Designing a minibinder against a Treponema primitia VRR-NUC domain-containing protein

This site poses a problem of mixed chemistry. It is built largely of loops, where oily side chains lie among charged groups and exposed backbone, and a binder must compensate for any water it strips from the polar atoms. The target is a VRR-NUC domain-containing protein from Treponema primitia, and the binder is a helical minibinder of 93 residues.

Target sequence: MSNTPESKVLRACLKFLEDMGFYAWRNGVGAIQIRPGQFYRFGKPGSSDILGVLPGGKVLAVECKADKGRLSDIQKEFLKAVESLGGVVVVARSTKDIEKILCERGYLKTGILNFGE

Starting binder sequence: QLDEEFLKHIFGKQLRFILKIAKREIKKLKEKGASKEEIKKLERLLRRLERAAQRYFRYVSSPDSSDFEKHYDEAIKEFKKLKKAIKRVKKKL

Co-folded model of the target and the binder:
């Protein structure tokens, strides 16, 4: 498993969502070489690193970024599509970003991680 | 109903996480040298939160648990009190 700053954000966010009881999973997008010069591609390009389903059947999409990471155009397009269809989207640089949106949307009653850090 | 049972599950997991985090924060403050009086106050508030969480868990196990949000809200009120007290002690250190 990778140990990049972005993958650390992903693991922390997924663990936070699971600890809070939300239905969420890591979403895979990529390619696997099946033979020299031939690749099998999987997943929807631009789709977020974490996907989930919130109460009421709404899609949750979390794009994980390191501090200085930027969204690509196809990542922006995916998030806009989810949001326009009634889903909840967030670009997360830490678990606090997810906590904030979930509180704002009423899925958490109070900030749990906010102990004055 | 299915939605209701899922919400009961979500709220239960959140209360367990809240208790874990609150205990960890109090331990950190003890290690950082918070006074015995301050720690005693925090531990009294933690016990109030624990009792409210136990009332929630017992209630949702009963046959008619339609008022589960009320009991969850009671536990959240105790957590907010504890959170505020923890922040006050942190600011002094």
């Amino acid at each position: 498993m990778s140990n990049t700053p972005e993958s650390k954000v992903l693991r922390a966010c997924l663990k936070f969502l699971e600890d809070m009881g939300f239905y969420a999973w890591r979403n895979g997008v990529g390619a696997i070489q099946i033979r020299p010069g031939q690749f099998y591609r999987f997943g929807k390009p631009g789709s977020s690193d974490i996907l989930g389903v919130l109460p009421g059947g709404k899609v949750l999409a979390v794009e994980c970024k390191a501090d200085k990471g930027r969204l690509s155009d196809i990542q922006k397009e995916f998030l806009k599509a989810v949001e326009s269809l009634g889903g909840v989207v967030v670009v997360a640089r830490s678990t606090k970003d997810i906590e904030k949106i979930l509180c704002e949307r009423g899925y958490l009653k109070t900030g749990i991680l906010n102990f004055g850090e | 109903q299915l939605d209701e049972e899922f919400l009961k599950h979500i709220f239960g997991k959140q209360l367990r996480f809240i208790l874990k985090i609150a205990k960890r924060e109090i331990k950190k403050l003890k290690e950082k040298g918070a006074s015995k009086e301050e720690i005693k106050k925090l531990e009294r508030l933690l016990r109030r939160l624990e009792r409210a969480a136990q009332r929630y868990f017992r209630y949702v196990s009963s046959p008619d648990s339609s008022d589960f949000e009320k009991h969850y809200d009671e536990a959240i009120k105790e957590f907010k009190k504890l959170k505020k007290a923890i922040k006050r002690v942190k600011k002094k250190l």

All structures and binding outcomes here are predicted by computation, and none is measured. Each round mutates the parent sequence, meaning the best design so far, and is judged against it.

Q: Would you expect p.Gln14Met with p.Phe17Tyr, both in helix 1, to loosen the binder's hold on the target?

A: Yes, the predicted hold loosens greatly. In the parent sequence, Gln14 rests against target Met20 and hydrogen-bonds to its backbone, while Phe17 contacts target Asp19, Met20 and Ile112. The variant cannot be placed reliably. Methionine lacks the hydrogen-bonding amide and tyrosine brings a hydroxyl to a largely oily patch, so either or both may be responsible.

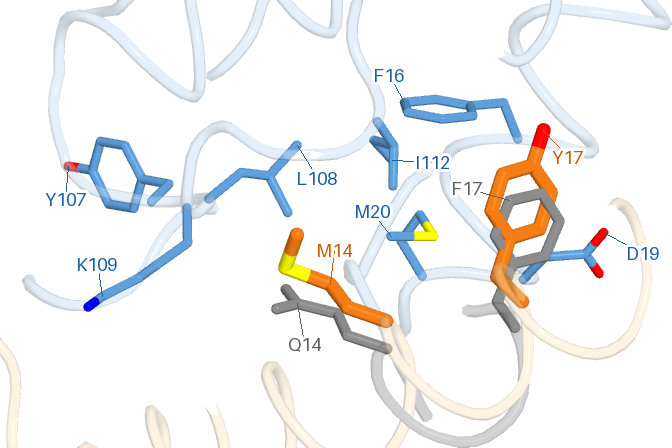
Mutations p.Gln14Met and p.Phe17Tyr near target Asp19, Met20 and Ile112, with old side chains gray, new ones orange and target residues blue. The close-ups each come from a single predicted structure, whose polar contacts are dashed; some don't hold up in repeat predictions, and the text doesn't count them.

Q: After p.Phe79Val in helix 3, does binding go down?

A: Yes, predicted binding goes down. Binder Phe79 lies against target Thr110, Ile112 and Phe115, and with valine no dependable binding arrangement emerges. Valine is also hydrophobic, but probably too short to span this loop.

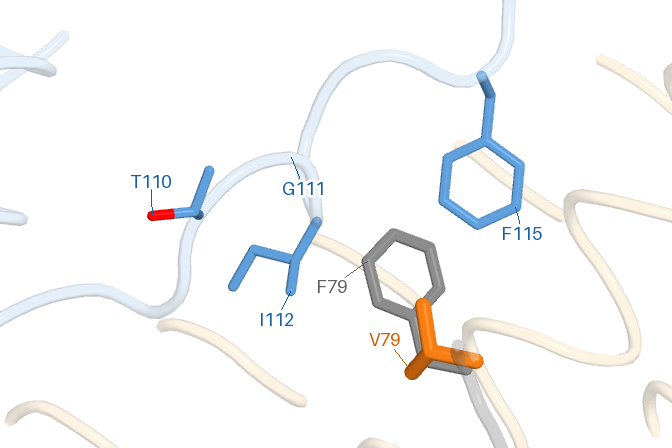
Mutation p.Phe79Val beside target Thr110, Gly111, Ile112 and Phe115.

Q: Is binding gained or reduced with p.Lys90Phe in helix 3?

A: Neither; it is predicted to stay about the same. Binder Lys90 hydrogen-bonds to the backbone of target Phe115, whereas phenylalanine leans on target Gly116. The trade seems roughly even, and lysine stays.

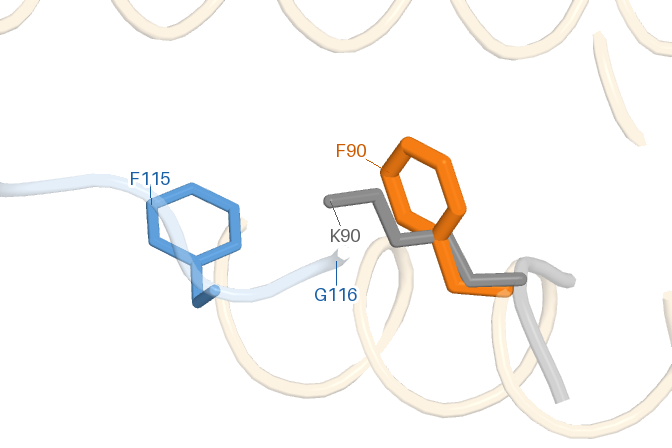
Mutation p.Lys90Phe with target Phe115 and Gly116.

Q: Hypothetically, would p.Ile18Ser in helix 1 make binding worse or better?

A: Worse, by prediction. Binder Ile18 meets target Ile112, and the serine variant has no trustworthy position on the target. A small polar side chain probably cannot replace that hydrocarbon contact.

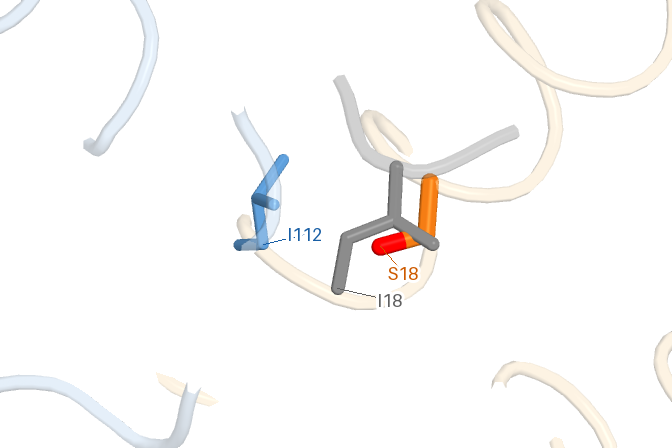
Mutation p.Ile18Ser opposite target Ile112.

Q: Is p.Ile18Leu a gain, a loss or neutral for binding?

A: Neutral, as modelled. Leucine keeps the contact with target Ile112, suggesting that a similarly oily side chain of equal size will serve. Binder Leu7 and Phe11 also reach target Tyr107, and binder Lys80 hydrogen-bonds to the backbone of target Thr110. These additions bring no clear benefit, so Ile18 remains.

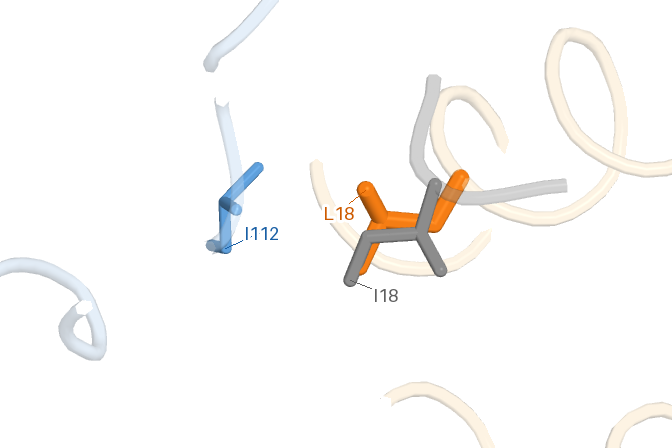
Mutation p.Ile18Leu opposite target Ile112.

Q: Does p.Ile18Thr strengthen the binder's hold?

A: No, predicted binding gets weaker. The model cannot settle on a placement, leaving the contact with target Ile112 in doubt. Threonine branches like isoleucine but is smaller and polar. Taken with serine and leucine, it suggests that hydrophobic bulk matters more here than branching.

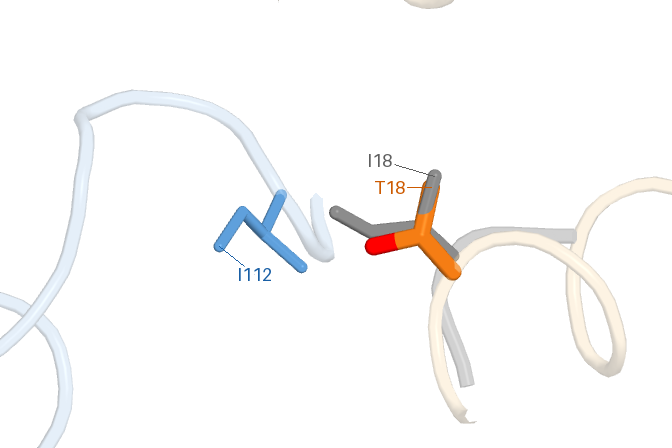
Mutation p.Ile18Thr opposite target Ile112.

Q: Would you expect p.Ile10Met in helix 1 to loosen the hold?

A: No, it tightens the predicted hold. Binder Ile10 contacts target Phe22 and Pro55, and methionine keeps both while extending to target Gly21. Its longer, flexible chain may follow the loop surface more closely. Met10 enters the parent sequence.

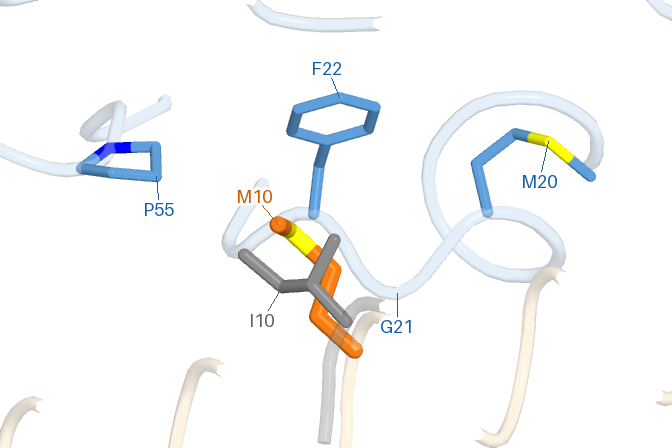
Mutation p.Ile10Met among target Gly21, Phe22 and Pro55.

Q: After p.Phe11Tyr in helix 1, does binding go down?

A: No, computed binding stays about level. Binder Phe11 has no lasting target contact, and tyrosine only grazes target Lys109. The salt bridge from binder Glu69 to that lysine disappears with little apparent net cost. Phe11 is retained.

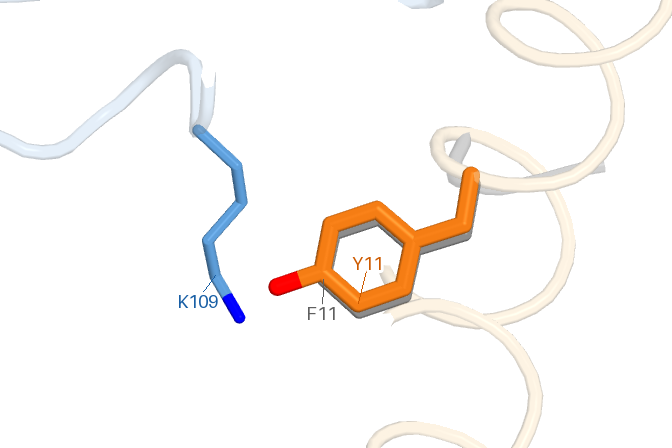
Mutation p.Phe11Tyr near target Lys109.

Q: Is binding gained or reduced with p.Glu37Lys in helix 2?

A: Neither; the prediction is essentially unchanged. Both side chains lie away from the target, which probably explains why reversing the charge matters so little. The mutation is not kept.

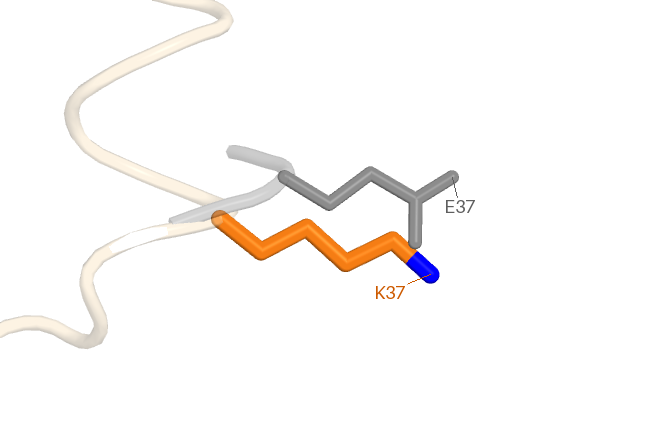
Mutation p.Glu37Lys, with no target residue near enough to draw.

Q: Would p.Phe6Ser in helix 1 together with p.Lys83Leu in helix 3 make binding worse or better?

A: Much worse, by prediction. Binder Phe6 lies against target Tyr23, whereas serine meets target Pro55. Binder Lys83 hydrogen-bonds to target Thr110 and the Gly111 backbone while touching Phe115, and leucine keeps only the Phe115 contact.

Elsewhere, binder Leu7, Phe79 and Lys87 part from target Pro55, Thr110 and Phe115, respectively. Binder Asp3 and Gln14 gain hydrogen bonds to the target backbone at Gly56 and Tyr107, respectively, and Gln14 also meets target Leu108. Losing the ring, the lysine's hydrogen bonds or both may shift the interface, but their effects cannot be separated.

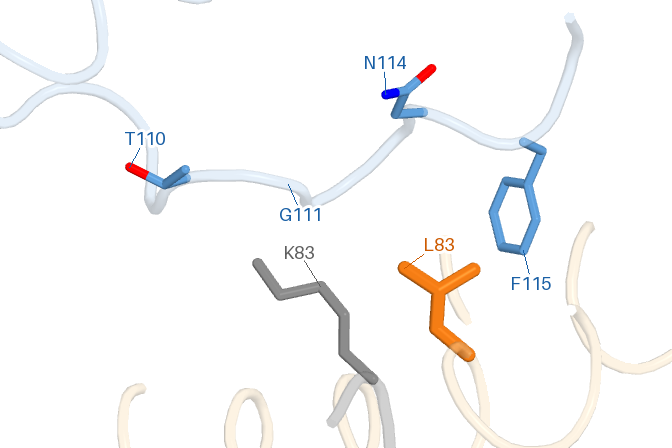
Mutation p.Lys83Leu beside target Thr110, Gly111, Asn114 and Phe115.

Q: Is p.Gln14Asp in helix 1 a gain, a loss or neutral?

A: A large predicted loss. Binder Gln14 touches target Met20 and hydrogen-bonds to its backbone, while the aspartate variant yields no convincing complex. Aspartate is shorter, charged and unable to donate that kind of bond. The glutamine amide probably matters, which also fits the earlier pair containing p.Gln14Met.

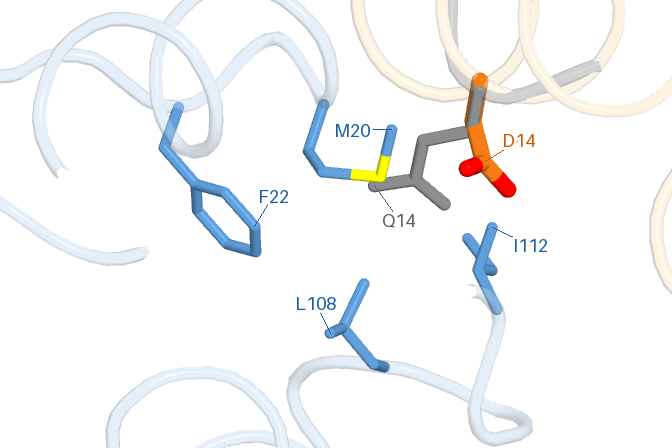
Mutation p.Gln14Asp laid onto the parent sequence's pose, near target Met20, Phe22, Leu108 and Ile112.

Q: Do p.Glu4Lys in helix 1 and p.Lys80Glu in helix 3 together strengthen the hold?

A: Yes, they strengthen predicted binding. Binder position 4 has no persistent target contact before or after. Binder Lys80 simply rests on target Thr110, whereas Glu80 hydrogen-bonds to it, and binder Lys87 now reaches target Asn114. A carboxylate may suit Thr110 and the positive Lys109 beside it, although neither mutation is tested alone. Both join the parent sequence.

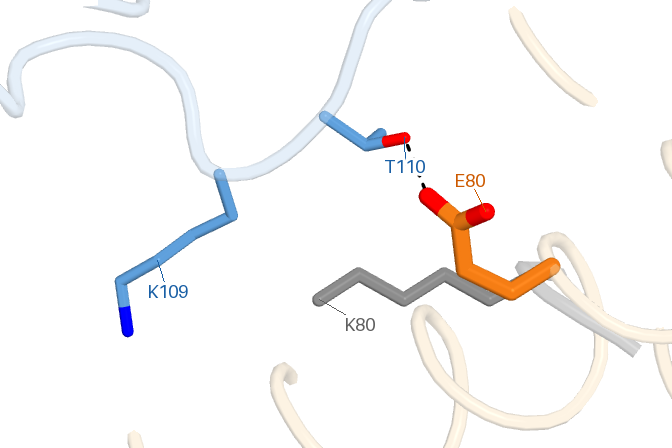
Mutation p.Lys80Glu beside target Lys109 and Thr110.

Q: Would you expect p.Pro63Gly, in a binder loop, to loosen the hold?

A: No, the modelled hold is about the same. Glycine generally makes a loop more flexible, but neither residue engages the target here. Pro63 stays.

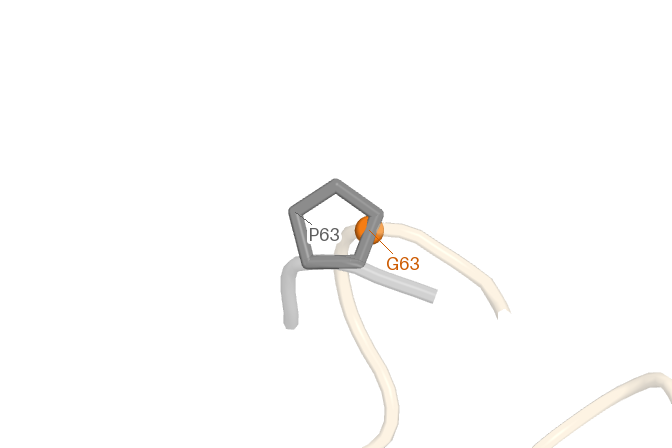
Mutation p.Pro63Gly, with no target residue near enough to draw.

Q: After p.Glu25Lys in helix 1, does binding go down?

A: Yes, predicted binding falls sharply. Like binder Glu25, lysine lies against target Phe115, and it adds hydrogen bonds to the target backbone at Phe115 and Glu117. Binder Ile21 gains target Gly116, and binder Ala22 gains target Phe115. However, binder Phe17, Ile76 and Lys87 lose target Leu113, Thr110 and Asn114, respectively. The target loop may sit less favorably, but the contacts do not clearly explain so large a fall.

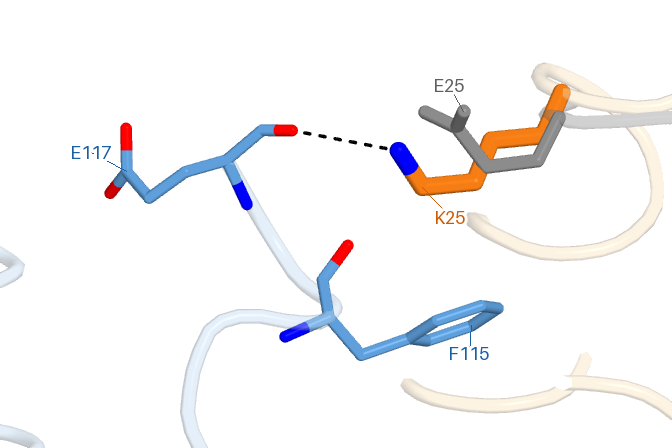
Mutation p.Glu25Lys with target Phe115 and Glu117.

Q: Is binding gained or reduced with p.His9Tyr in helix 1?

A: Reduced, as computed. Binder His9 has no stable target contact, and tyrosine merely brushes target Gly21. Binder Lys13 picks up target Asp19, while binder Lys90 stops resting against target Phe115. These small changes offer no clear cause.

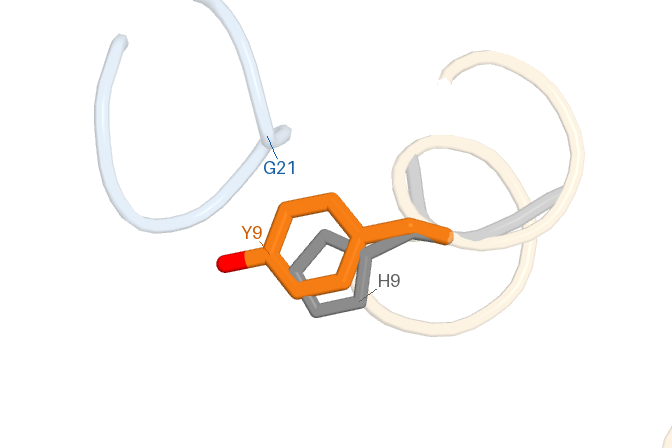
Mutation p.His9Tyr near target Gly21.

Q: Hypothetically, would p.Ile76Glu in helix 3 make binding worse or better?

A: Far worse, in the prediction. Both side chains lie against target Lys109 and Thr110, but glutamate forms no salt bridge with the lysine. Binder Phe79 loses target Ile112, binder Lys83 loses its hydrogen bond to target Thr110, and binder Lys87 leaves target Asn114, although binder Gln14 gains target Leu108. Partly burying an unpaired charge probably unsettles this region.

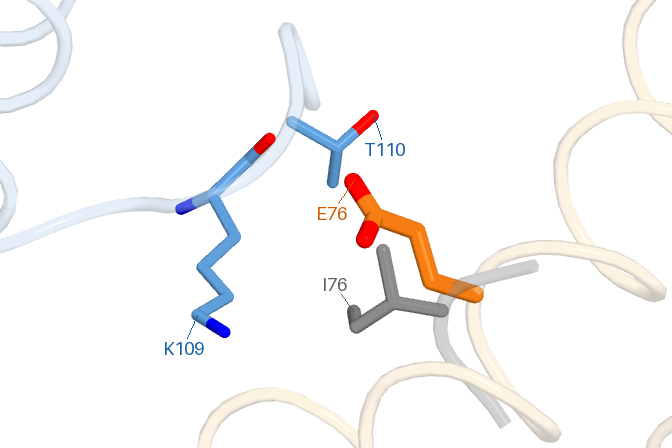
Mutation p.Ile76Glu against target Lys109 and Thr110.

Q: Is p.Asp3Leu in helix 1 a gain, a loss or neutral?

A: A predicted gain. Binder Asp3 makes no consistent target contact, and leucine just skims target Pro55. An oily residue may suit the proline ring better than a charge does, though so faint a contact is only a partial explanation. Leu3 joins the parent sequence.

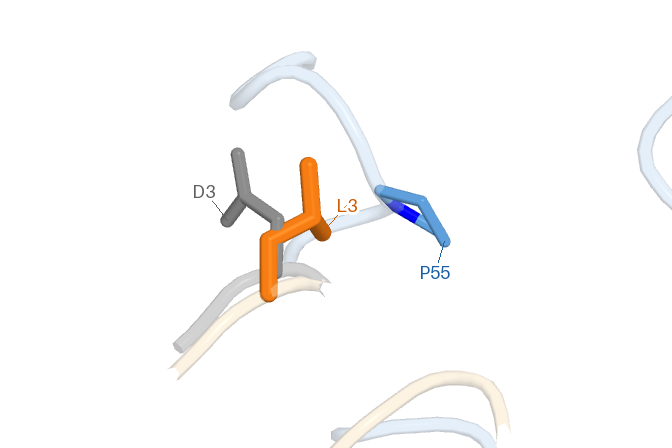
Mutation p.Asp3Leu near target Pro55.

Q: Does p.Phe6Tyr in helix 1 strengthen the hold?

A: No, predicted binding stays roughly where it is. Binder Phe6 rests on target Tyr23, whereas tyrosine hydrogen-bonds to the target backbone at Gly21 and Tyr23, and binder Leu3 settles against target Pro55. The new bonds may only repay the cost of taking the hydroxyl out of water. Phe6 is retained.

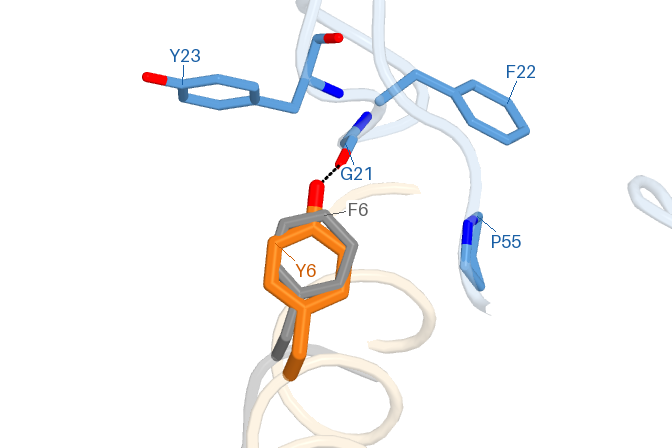
Mutation p.Phe6Tyr among target Gly21, Phe22, Tyr23 and Pro55.

Q: Would you expect p.Lys90Trp in helix 3 to loosen the hold?

A: No, the predicted hold hardly changes. Binder Lys90 touches target Phe115 and hydrogen-bonds to its backbone, while tryptophan lies on target Gly116 and Glu117. That glutamate gains a salt bridge with binder Lys28 but also nears the like charge of binder Glu25, and binder Lys87 loses target Gly116. These effects may cancel, and Lys90 stays.

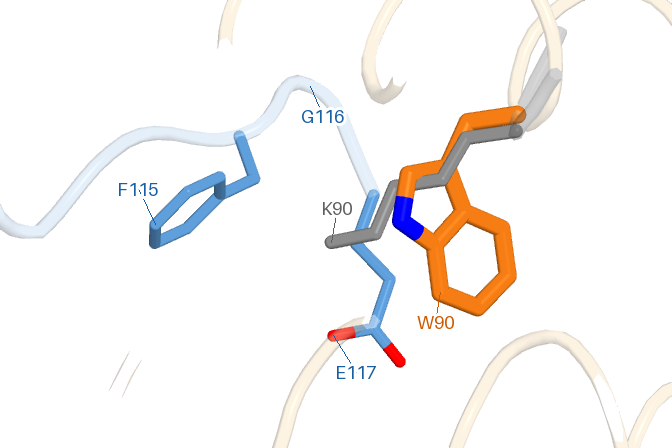
Mutation p.Lys90Trp with target Phe115, Gly116 and Glu117.

The best design overall carries p.Asp3Leu, p.Glu4Lys, p.Ile10Met and p.Lys80Glu. It is predicted to bind far better than the starting design, and its interface is modelled with confidence.

Final binder sequence: QLLKEFLKHMFGKQLRFILKIAKREIKKLKEKGASKEEIKKLERLLRRLERAAQRYFRYVSSPDSSDFEKHYDEAIKEFEKLKKAIKRVKKKL

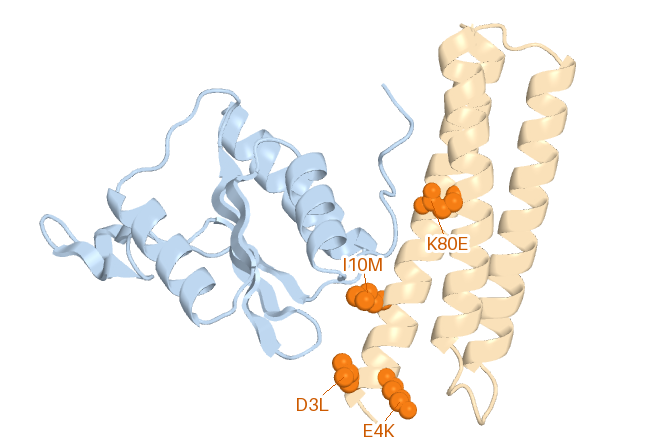
The whole final complex, with the target pale blue, the binder pale orange and side chains that differ from the start as orange spheres.

The predictions favor a binder that covers the target loop from Lys109 to Phe115 with hydrophobic side chains from helices 1 and 3. That means isoleucine or leucine at binder position 18, a large residue such as phenylalanine at 79, and a nonpolar one such as isoleucine at 76. Around target Gly21, Phe22 and Pro55, they favor methionine at binder position 10 and leucine at 3, and accept phenylalanine or tyrosine at 6.

The favored polar contacts include binder Gln14 with the backbone of target Met20, and binder Glu80 and Lys83 with target Thr110. Support for Glu80, Lys83 and the hydrophobic binder Phe17 is less direct, since each is changed only in a pair. Binder position 90 accepts lysine, phenylalanine or tryptophan about equally.

The predictions argue against small polar residues at binder position 18, valine at 79, aspartate at 14 and tyrosine at 9. They also strongly disfavor glutamate at 76 and lysine at 25, even though each has an oppositely charged target residue nearby.